# Nanobody mutations against a Treponema transposase

The target was an IS3/IS911 family transposase from Treponema, possibly a single domain of it.

Target sequence: MGRKRKDFSDKFKLEVAKEALKKRAKEAEVAAKYSIAPSTLSEWMEQFLEGKLETDEQKALREENERLRAKQDEMLASLGKKQLEVDLLKKKLHLD

Starting nanobody, numbered sequentially along the chain rather than by an antibody scheme: EVQLVESGGGLVQAGGSLRLSCVASGIISDDHFLAWYRQPPGNERDWVATIVGDLTFYADSVKGRFTVSRDNAKNTLYLQMNSLEPEDTATYYCWDYDLDIWGQGTLVTVSS

A model of the two together, with the target as the first chain:
Amino acid sequence: MGRKRKDFSDKFKLEVAKEALKKRAKEAEVAAKYSIAPSTLSEWMEQFLEGKLETDEQKALREENERLRAKQDEMLASLGKKQLEVDLLKKKLHLD
Amino acid sequence: EVQLVESGGGLVQAGGSLRLSCVASGIISDDHFLAWYRQPPGNERDWVATIVGDLTFYADSVKGRFTVSRDNAKNTLYLQMNSLEPEDTATYYCWDYDLDIWGQGTLVTVSS
Repeated sequence: MGRKRKDFSDKFKLEVAKEALKKRAKEAEVAAKYSIAPSTLSEWMEQFLEGKLETDEQKALREENERLRAKQDEMLASLGKKQLEVDLLKKKLHLD
Repeated sequence: EVQLVESGGGLVQAGGSLRLSCVASGIISDDHFLAWYRQPPGNERDWVATIVGDLTFYADSVKGRFTVSRDNAKNTLYLQMNSLEPEDTATYYCWDYDLDIWGQGTLVTVSS
């Protein structure tokens, strides 16, 4: 019941910003709907457009995906190097 | 899985025009937020323009010069860049906010 200050999750901010951008002519109605100051909603919309509004989970997944891709590339390069070493050894030992 | 591929970058003289394309490998819903970003050499990535449905949004630095559009039949996002300036030199990326996927970028160099 009692309410002092709203703490808004990043997921909530993201969804409200997306709604407001899709309903640009009705931005004030969106602010009223969620009991958010118009200036606060405008800030969230700008942050969303600038790519500065994402959840920690989204950021972590994106970074993990990039790390996995880099590791895959490193592993493929290492495999290629080992194959070259095997080919050179075969020639040295006359096994081909 | 959907992938984005940018193209159309190159070397252009100041005052010139260039059109960038971003082709999606699959269907992108019309209610997705699709955007162009750019990263100038040695600098942070900057937002350029966003489109969702028929609505477009632009950074102040490009308003009046750049136009974002899409062709749903071709699964393609466009950026028409006019009156190019040397500070527009950057690698340009497309991004689907809803799928959180980025293209690999296309380099635009604007010479004076």

All structures and binding outcomes described here are computational predictions, and none comes from an assay.

## CDR1, CDR2 and the target surface around L21

Owing to F33W in the binder's CDR1, the predicted complex weakened greatly. F33 had nestled against the target's K18, L21, K22 and F48, whereas the tryptophan variant could not be placed reliably on the target. The site may suit a phenyl ring but lack room for an indole.

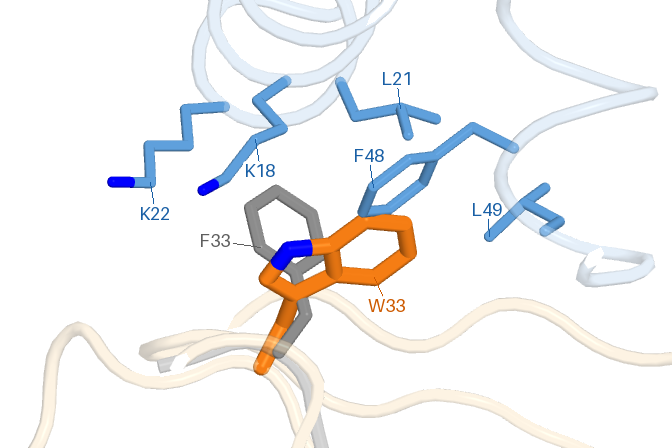
F33W laid onto the earlier pose near K18, L21, K22, F48 and L49, with the old side chain gray, the new one orange and target residues blue. Only one of the repeated predictions is pictured each time, with dashes for its possible hydrogen bonds; some don't hold up in repeat predictions, and the text doesn't count them.

For the design combining S29F in CDR1 with L55D and F57Y in CDR2, predicted binding deteriorated sharply. S29 had made no lasting contact, L55 had leaned on the target's K22, and F57 had covered its L21, R24 and L49. No dependable binding geometry emerged, and the mutations cannot be blamed individually.

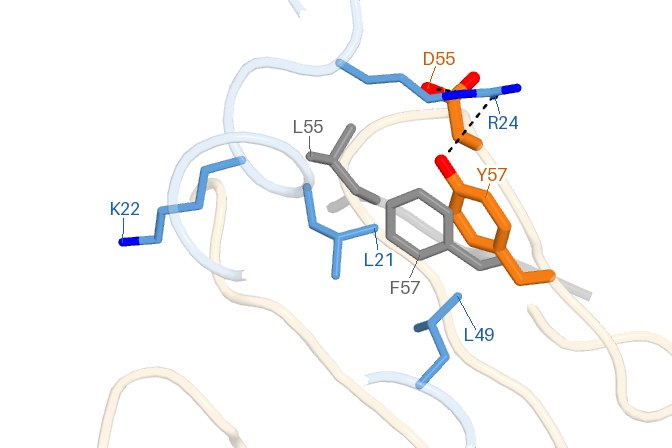
F57Y and L55D with the target's L21, K22, R24 and L49.

With T50Y in CDR2 and D98N in CDR3, the binder was expected to bind far less avidly. T50 had touched the target's L49, and D98 had formed a salt bridge with its K18. The variant's position was uncertain, and either crowding by tyrosine or loss of the charge could have been responsible.

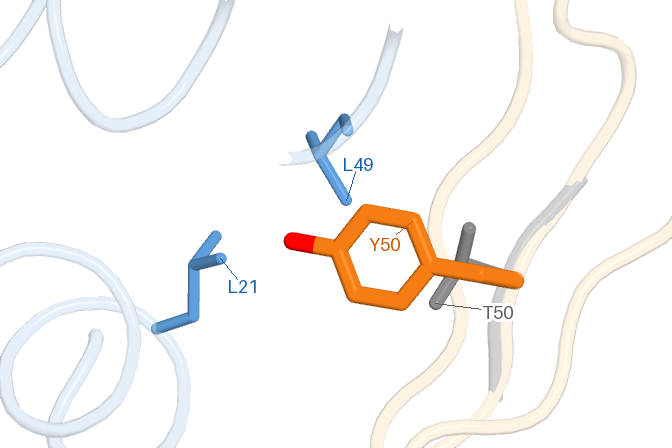
T50Y laid onto the earlier pose beside the target's L21 and L49.

The modelled interface after L55N was more stable, and this design became the running best. Leucine had simply rested against the target's K22. Asparagine hydrogen-bonded to the backbone of L21 and K22 and lay against R24, so a small amide appeared to suit this edge, where a target helix runs into a loop. Elsewhere, the binder's Y97 reached the target's K18, while its Y37 and W95 lost contacts around E50 and G51.

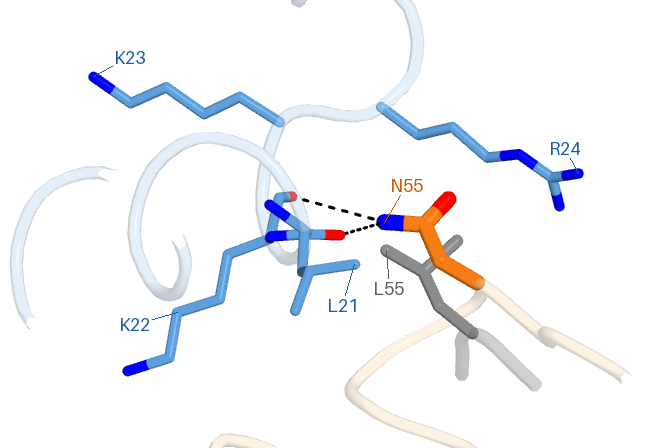
L55N with the target's L21, K22, K23 and R24.

Once T56V and F57M were in CDR2, predicted affinity was much lower. T56 had made a backbone hydrogen bond to the target's R24, and the variant had no convincing bound arrangement. Valine keeps that backbone, which casts some suspicion on losing the flat ring over the target's L21 and L49, but neither mutation was tried alone.

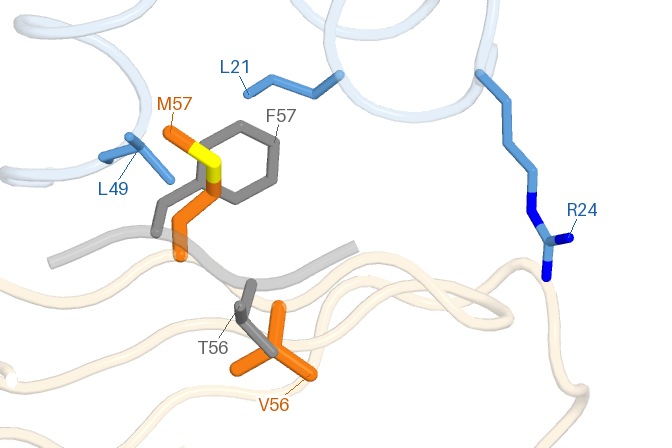
F57M and T56V near the target's L21, R24 and L49.

## The CDR2 edge and CDR3

Against the target, the F57Y and D100Y variant was predicted to outperform the running best, and it took over that role. Y57 kept the ring contacts with the target's L21, R24 and L49 and added a hydrogen bond to the L21 backbone. In CDR3, D100 had made no steady contact, and in the starting design it had sat near the like charge of the target's E54. Y100 hydrogen-bonded to E54 and lay along E54, Q58 and R62. The binder's Y37 contacts and D98 salt bridge also returned. Both tyrosines plausibly helped by pairing a broad ring with a hydroxyl, though their shares cannot be separated.

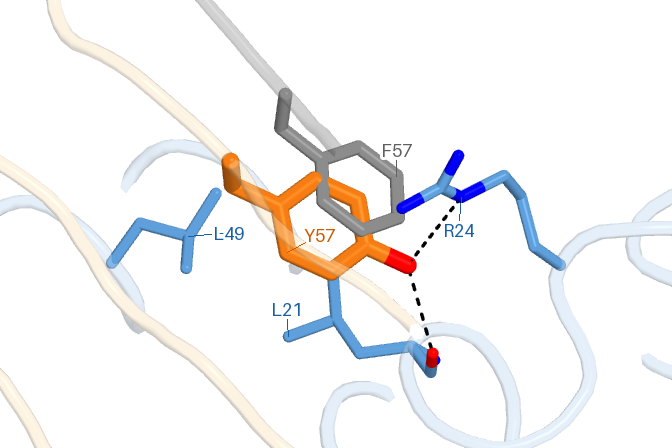
F57Y with the target's L21, R24 and L49.

Owing to D31W, N55Q and Y97M together, the computed complex strengthened, making this the running best. In CDR1, W31 lay against the target's K22, where D31 had made a backbone hydrogen bond. Q55 gave up the asparagine's hydrogen bonds and only grazed the target from L21 to R24. In CDR3, Y97 had contacted the target's F48 and bonded to its L49 backbone, whereas M97 merely brushed F48 and Q58. The binder's T56 also lost its bond to R24. An indole can cover the aliphatic stem of lysine well, but the contacts do not readily explain the gain.

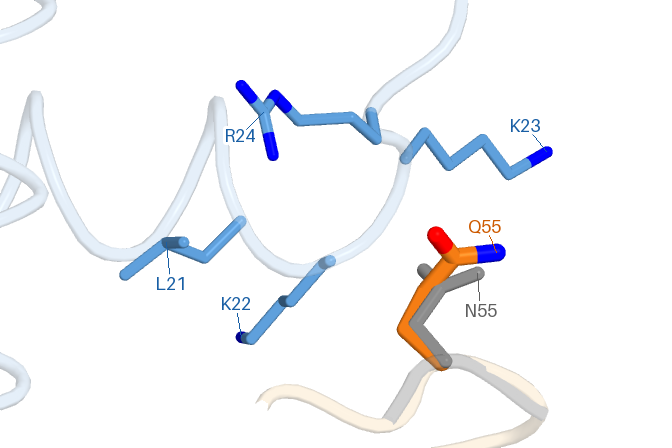
N55Q with the target's L21, K22, K23 and R24.

For the Q55V variant, predicted binding persisted essentially unchanged, so glutamine stayed. Valine settled against the target's R24, the binder's T56 regained its backbone bond there, and M97 closed on the target's F48. These contacts brought no clear benefit, suggesting that position 55 did not need a polar side chain in this background.

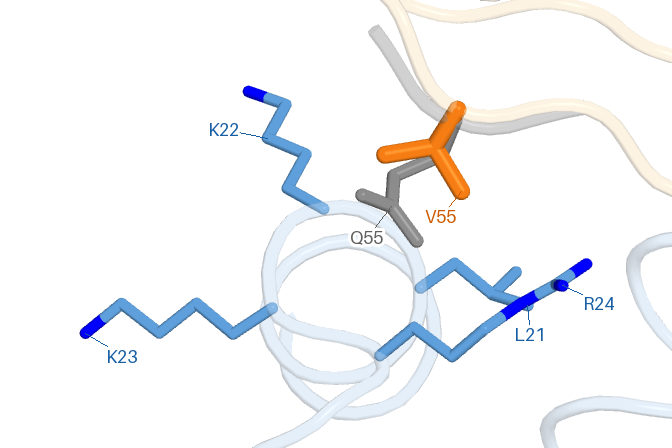
Q55V with the target's L21, K22, K23 and R24.

With Q55N and Y100Q, the binder was expected to bind less avidly. N55 restored the hydrogen bonds to the target's L21 and K22 backbone. Q100, however, let go of the target's E54 and R62, instead touching Q58 and L61 and making a backbone bond to N65. Since asparagine had served well at 55 before, losing the tyrosine seemed the likelier cause.

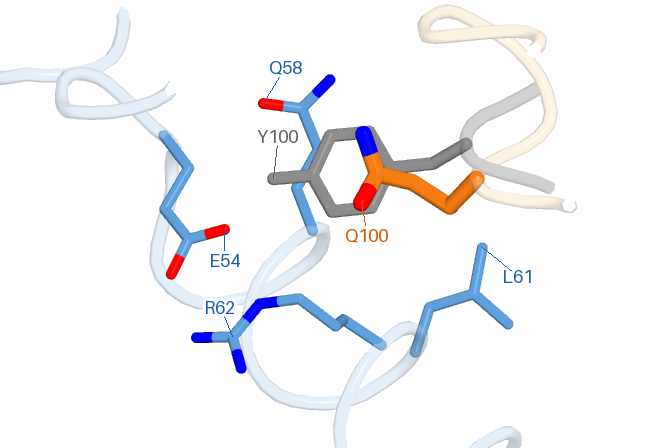
Y100Q with the target's E54, Q58, L61 and R62.

## The aromatic contacts and the CDR3 loop

The modelled interface after F33Y, Y57I and D98Y was far less stable, with no trustworthy placement of the binder. The mutations added a hydroxyl to the ring beside the target's L21 and F48, removed the ring and hydrogen bond at 57, and abolished the salt bridge to the target's K18. Any of these could have been costly.

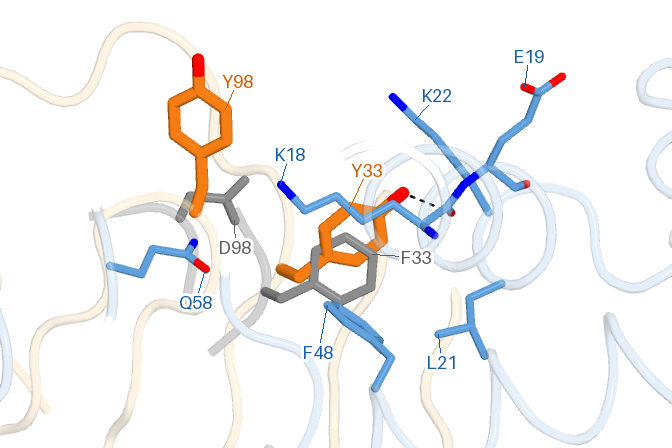
F33Y and D98Y near the target's K18, L21, K22 and F48.

Once Y57F and Y100N were in the sequence, computed affinity was much lower. F57 still covered the target's L21, R24 and L49 but lacked the hydroxyl that had bonded to the L21 backbone. N100 held no steady contact, perhaps being too short to span the target's E54, Q58 and R62, and the binder's framework W102 slipped off N65. The result supported the two tyrosines as a pair without ranking them.

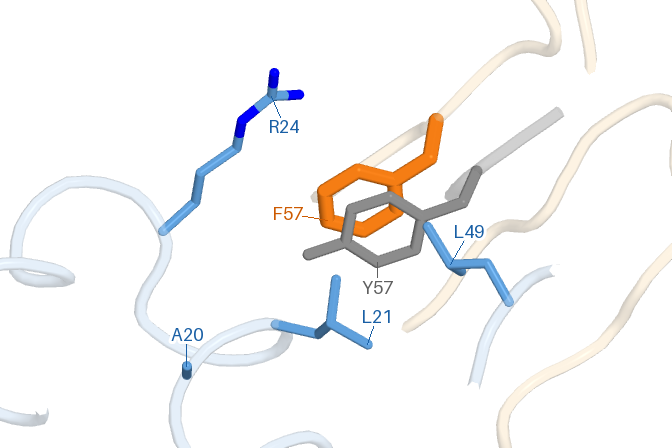
Y57F with the target's A20, L21, R24 and L49.

Against the target, the L99G variant was predicted to perform far worse than the running best. Neither leucine nor glycine at this CDR3 position made lasting contact, although the neighbouring Y100 no longer lay against the target's E54. Glycine may have loosened the loop that presents D98 and Y100, an indirect effect that the contacts only hint at.

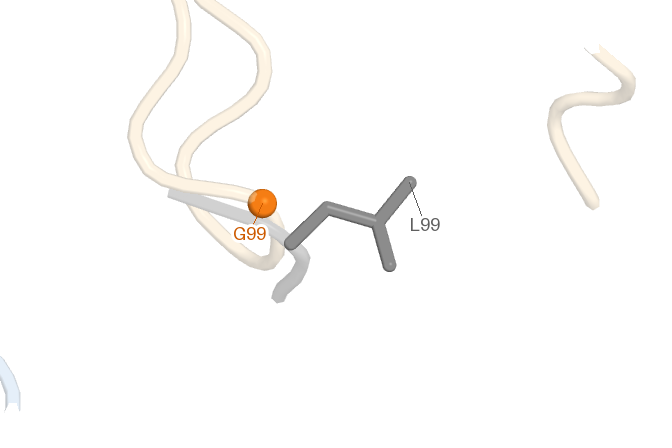
L99G, with no target residue close enough to be drawn.

Owing to W31D, Q55F and W95Y, the predicted complex weakened. D31 stayed against the target's K22 and formed salt bridges with K22 and R24, while F55 lay on K22 and K23. In CDR3, W95 had skimmed the target's R62, but Y95 made no steady contact, and the binder's Y100 lost E54 and R62. The new salt bridges were probably too exposed to offset that loss, which cannot be traced to one mutation.

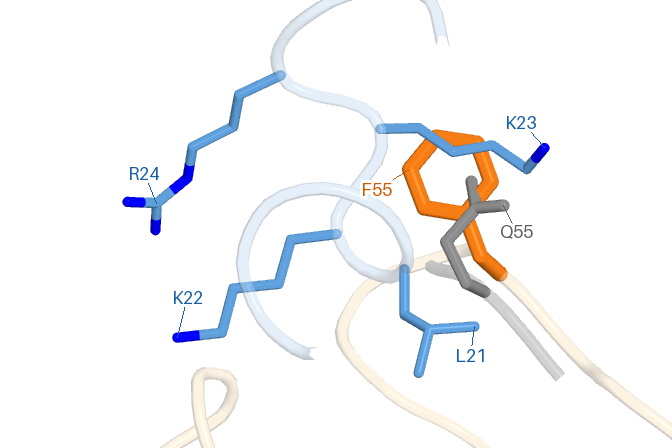
Q55F with the target's L21, K22, K23 and R24.

For the D98Y and Y100M variant, predicted binding deteriorated severely. Y98 found no steady partner in place of the salt bridge to the target's K18. M100 retained only the target's Q58, and the binder's W102 came away from R62 and N65. CDR3 had apparently lost both its charge pairing and its aromatic support.

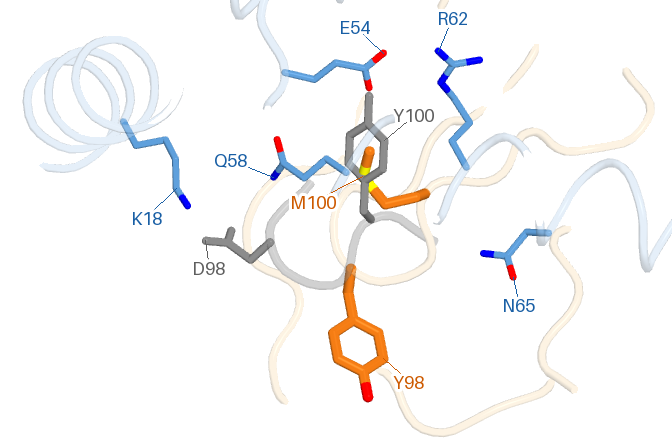
Y100M and D98Y with the target's K18, E54, Q58, R62 and N65.

## Positions facing K18, K22, L49 and the helix beyond E54

With W31Y, T50K and L99F, the binder was expected to bind far less avidly, and its position on the target was unresolved. W31 had covered the target's K22, T50 had met its L49, and L99 had made no steady contact. A long, charged lysine beside the nonpolar L49 was the most obvious suspect, though it was not tested alone.

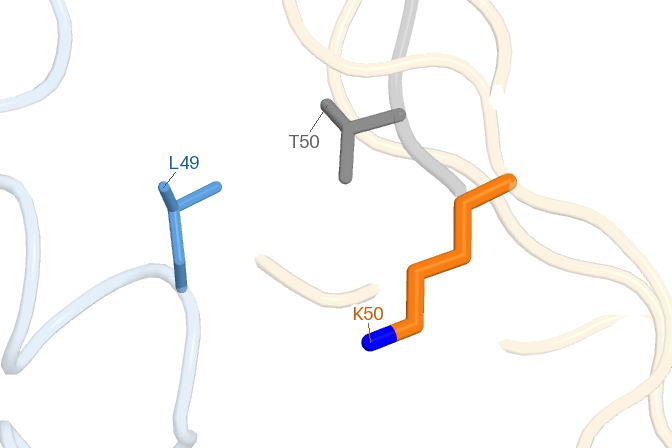
T50K beside the target's L49.

The modelled interface after F33L and D98R was much less stable, again without a reliable bound structure. Leucine offered less surface than F33 to the target's K18, L21, K22 and F48, and arginine put a positive charge where D98 had paired with K18. Poorer packing, repulsion or both could account for the result.

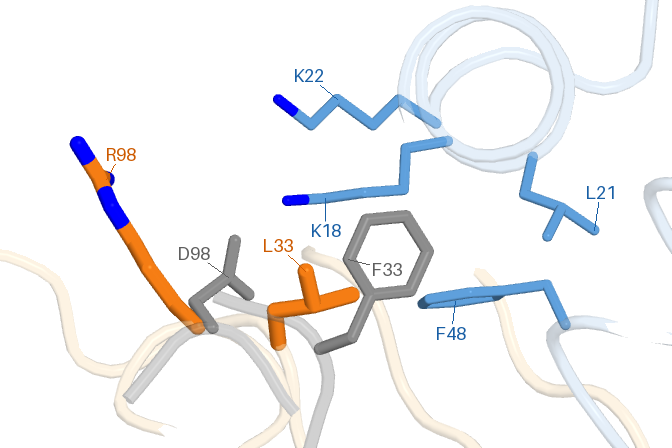
F33L and D98R laid onto the earlier pose near the target's K18, L21, K22 and F48.

Once L99I and Y100Q were in the sequence, predicted affinity was lower. I99 just reached the target's L61. Q100 again touched L61 and made a backbone bond to N65, abandoning the tyrosine's contacts with E54, Q58 and R62. The binder's W95 gained R62, while its Y37 lost some contact with G51. The similar decline in both Y100Q designs pointed toward that shared mutation.

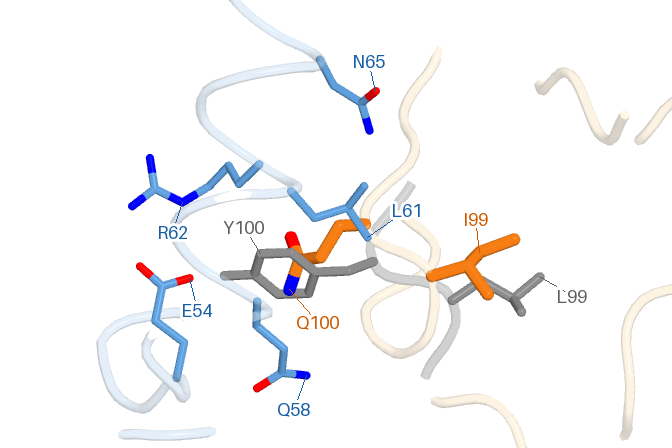
Y100Q and L99I with the target's E54, Q58, L61, R62 and N65.

Against the target, the L99Y variant was computed to perform on par with the running best, and leucine was kept. Neither side chain engaged the target steadily. Taken with L99G, this suggested that position 99 needed a side chain to maintain the loop's shape but could accept different large ones.

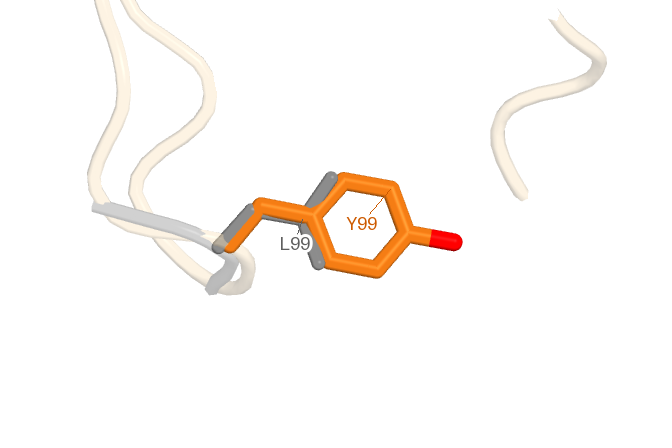
L99Y, with no target residue close enough to be drawn.

## The complex as a whole

The overall best design carried D31W, L55Q (by way of asparagine), F57Y, Y97M and D100Y. It had a confidently modelled interface and was predicted to bind far better than the starting nanobody.

Final sequence: EVQLVESGGGLVQAGGSLRLSCVASGIISDWHFLAWYRQPPGNERDWVATIVGDQTYYADSVKGRFTVSRDNAKNTLYLQMNSLEPEDTATYYCWDMDLYIWGQGTLVTVSS

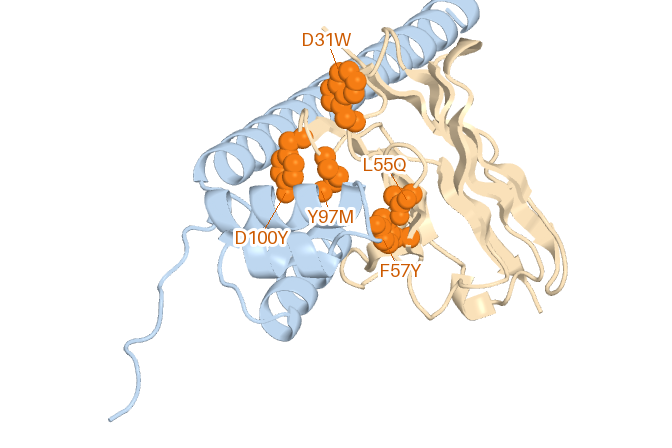
The whole final complex, with the target pale blue, the binder pale orange and side chains that differ from the start as orange spheres.

## What the target asks of a binder

The predictions favor a nonpolar centre bordered by hydrogen bonds. Phenylalanine at binder position 33 fitted among the target's K18, L21, K22 and F48, with W31 and V52 also covering K22, and the small T50 meeting L49. Tyrosine was favored at 57, covering L21, R24 and L49 while bonding to the L21 backbone. The framework took part too, although it was never varied: Y37, R45 and W47 bonded to the target's backbone at L49 or G51, and W102 and G103 engaged its helix between R62 and R69.

In CDR3, the predictions favor aspartate at 98 opposite the target's K18, and tyrosine at 100 to hydrogen-bond with E54 and lie along Q58 and R62. There was some freedom at 55, where glutamine and valine did equally well, and at 99, where leucine and tyrosine did.

They argue against tryptophan at 33 and glycine at 99, each very costly alone. Other replacements of F33, large side chains at 50, non-aromatic residues at 57, and loss of D98 or Y100 also accompanied poorer predicted binding, though always alongside other mutations.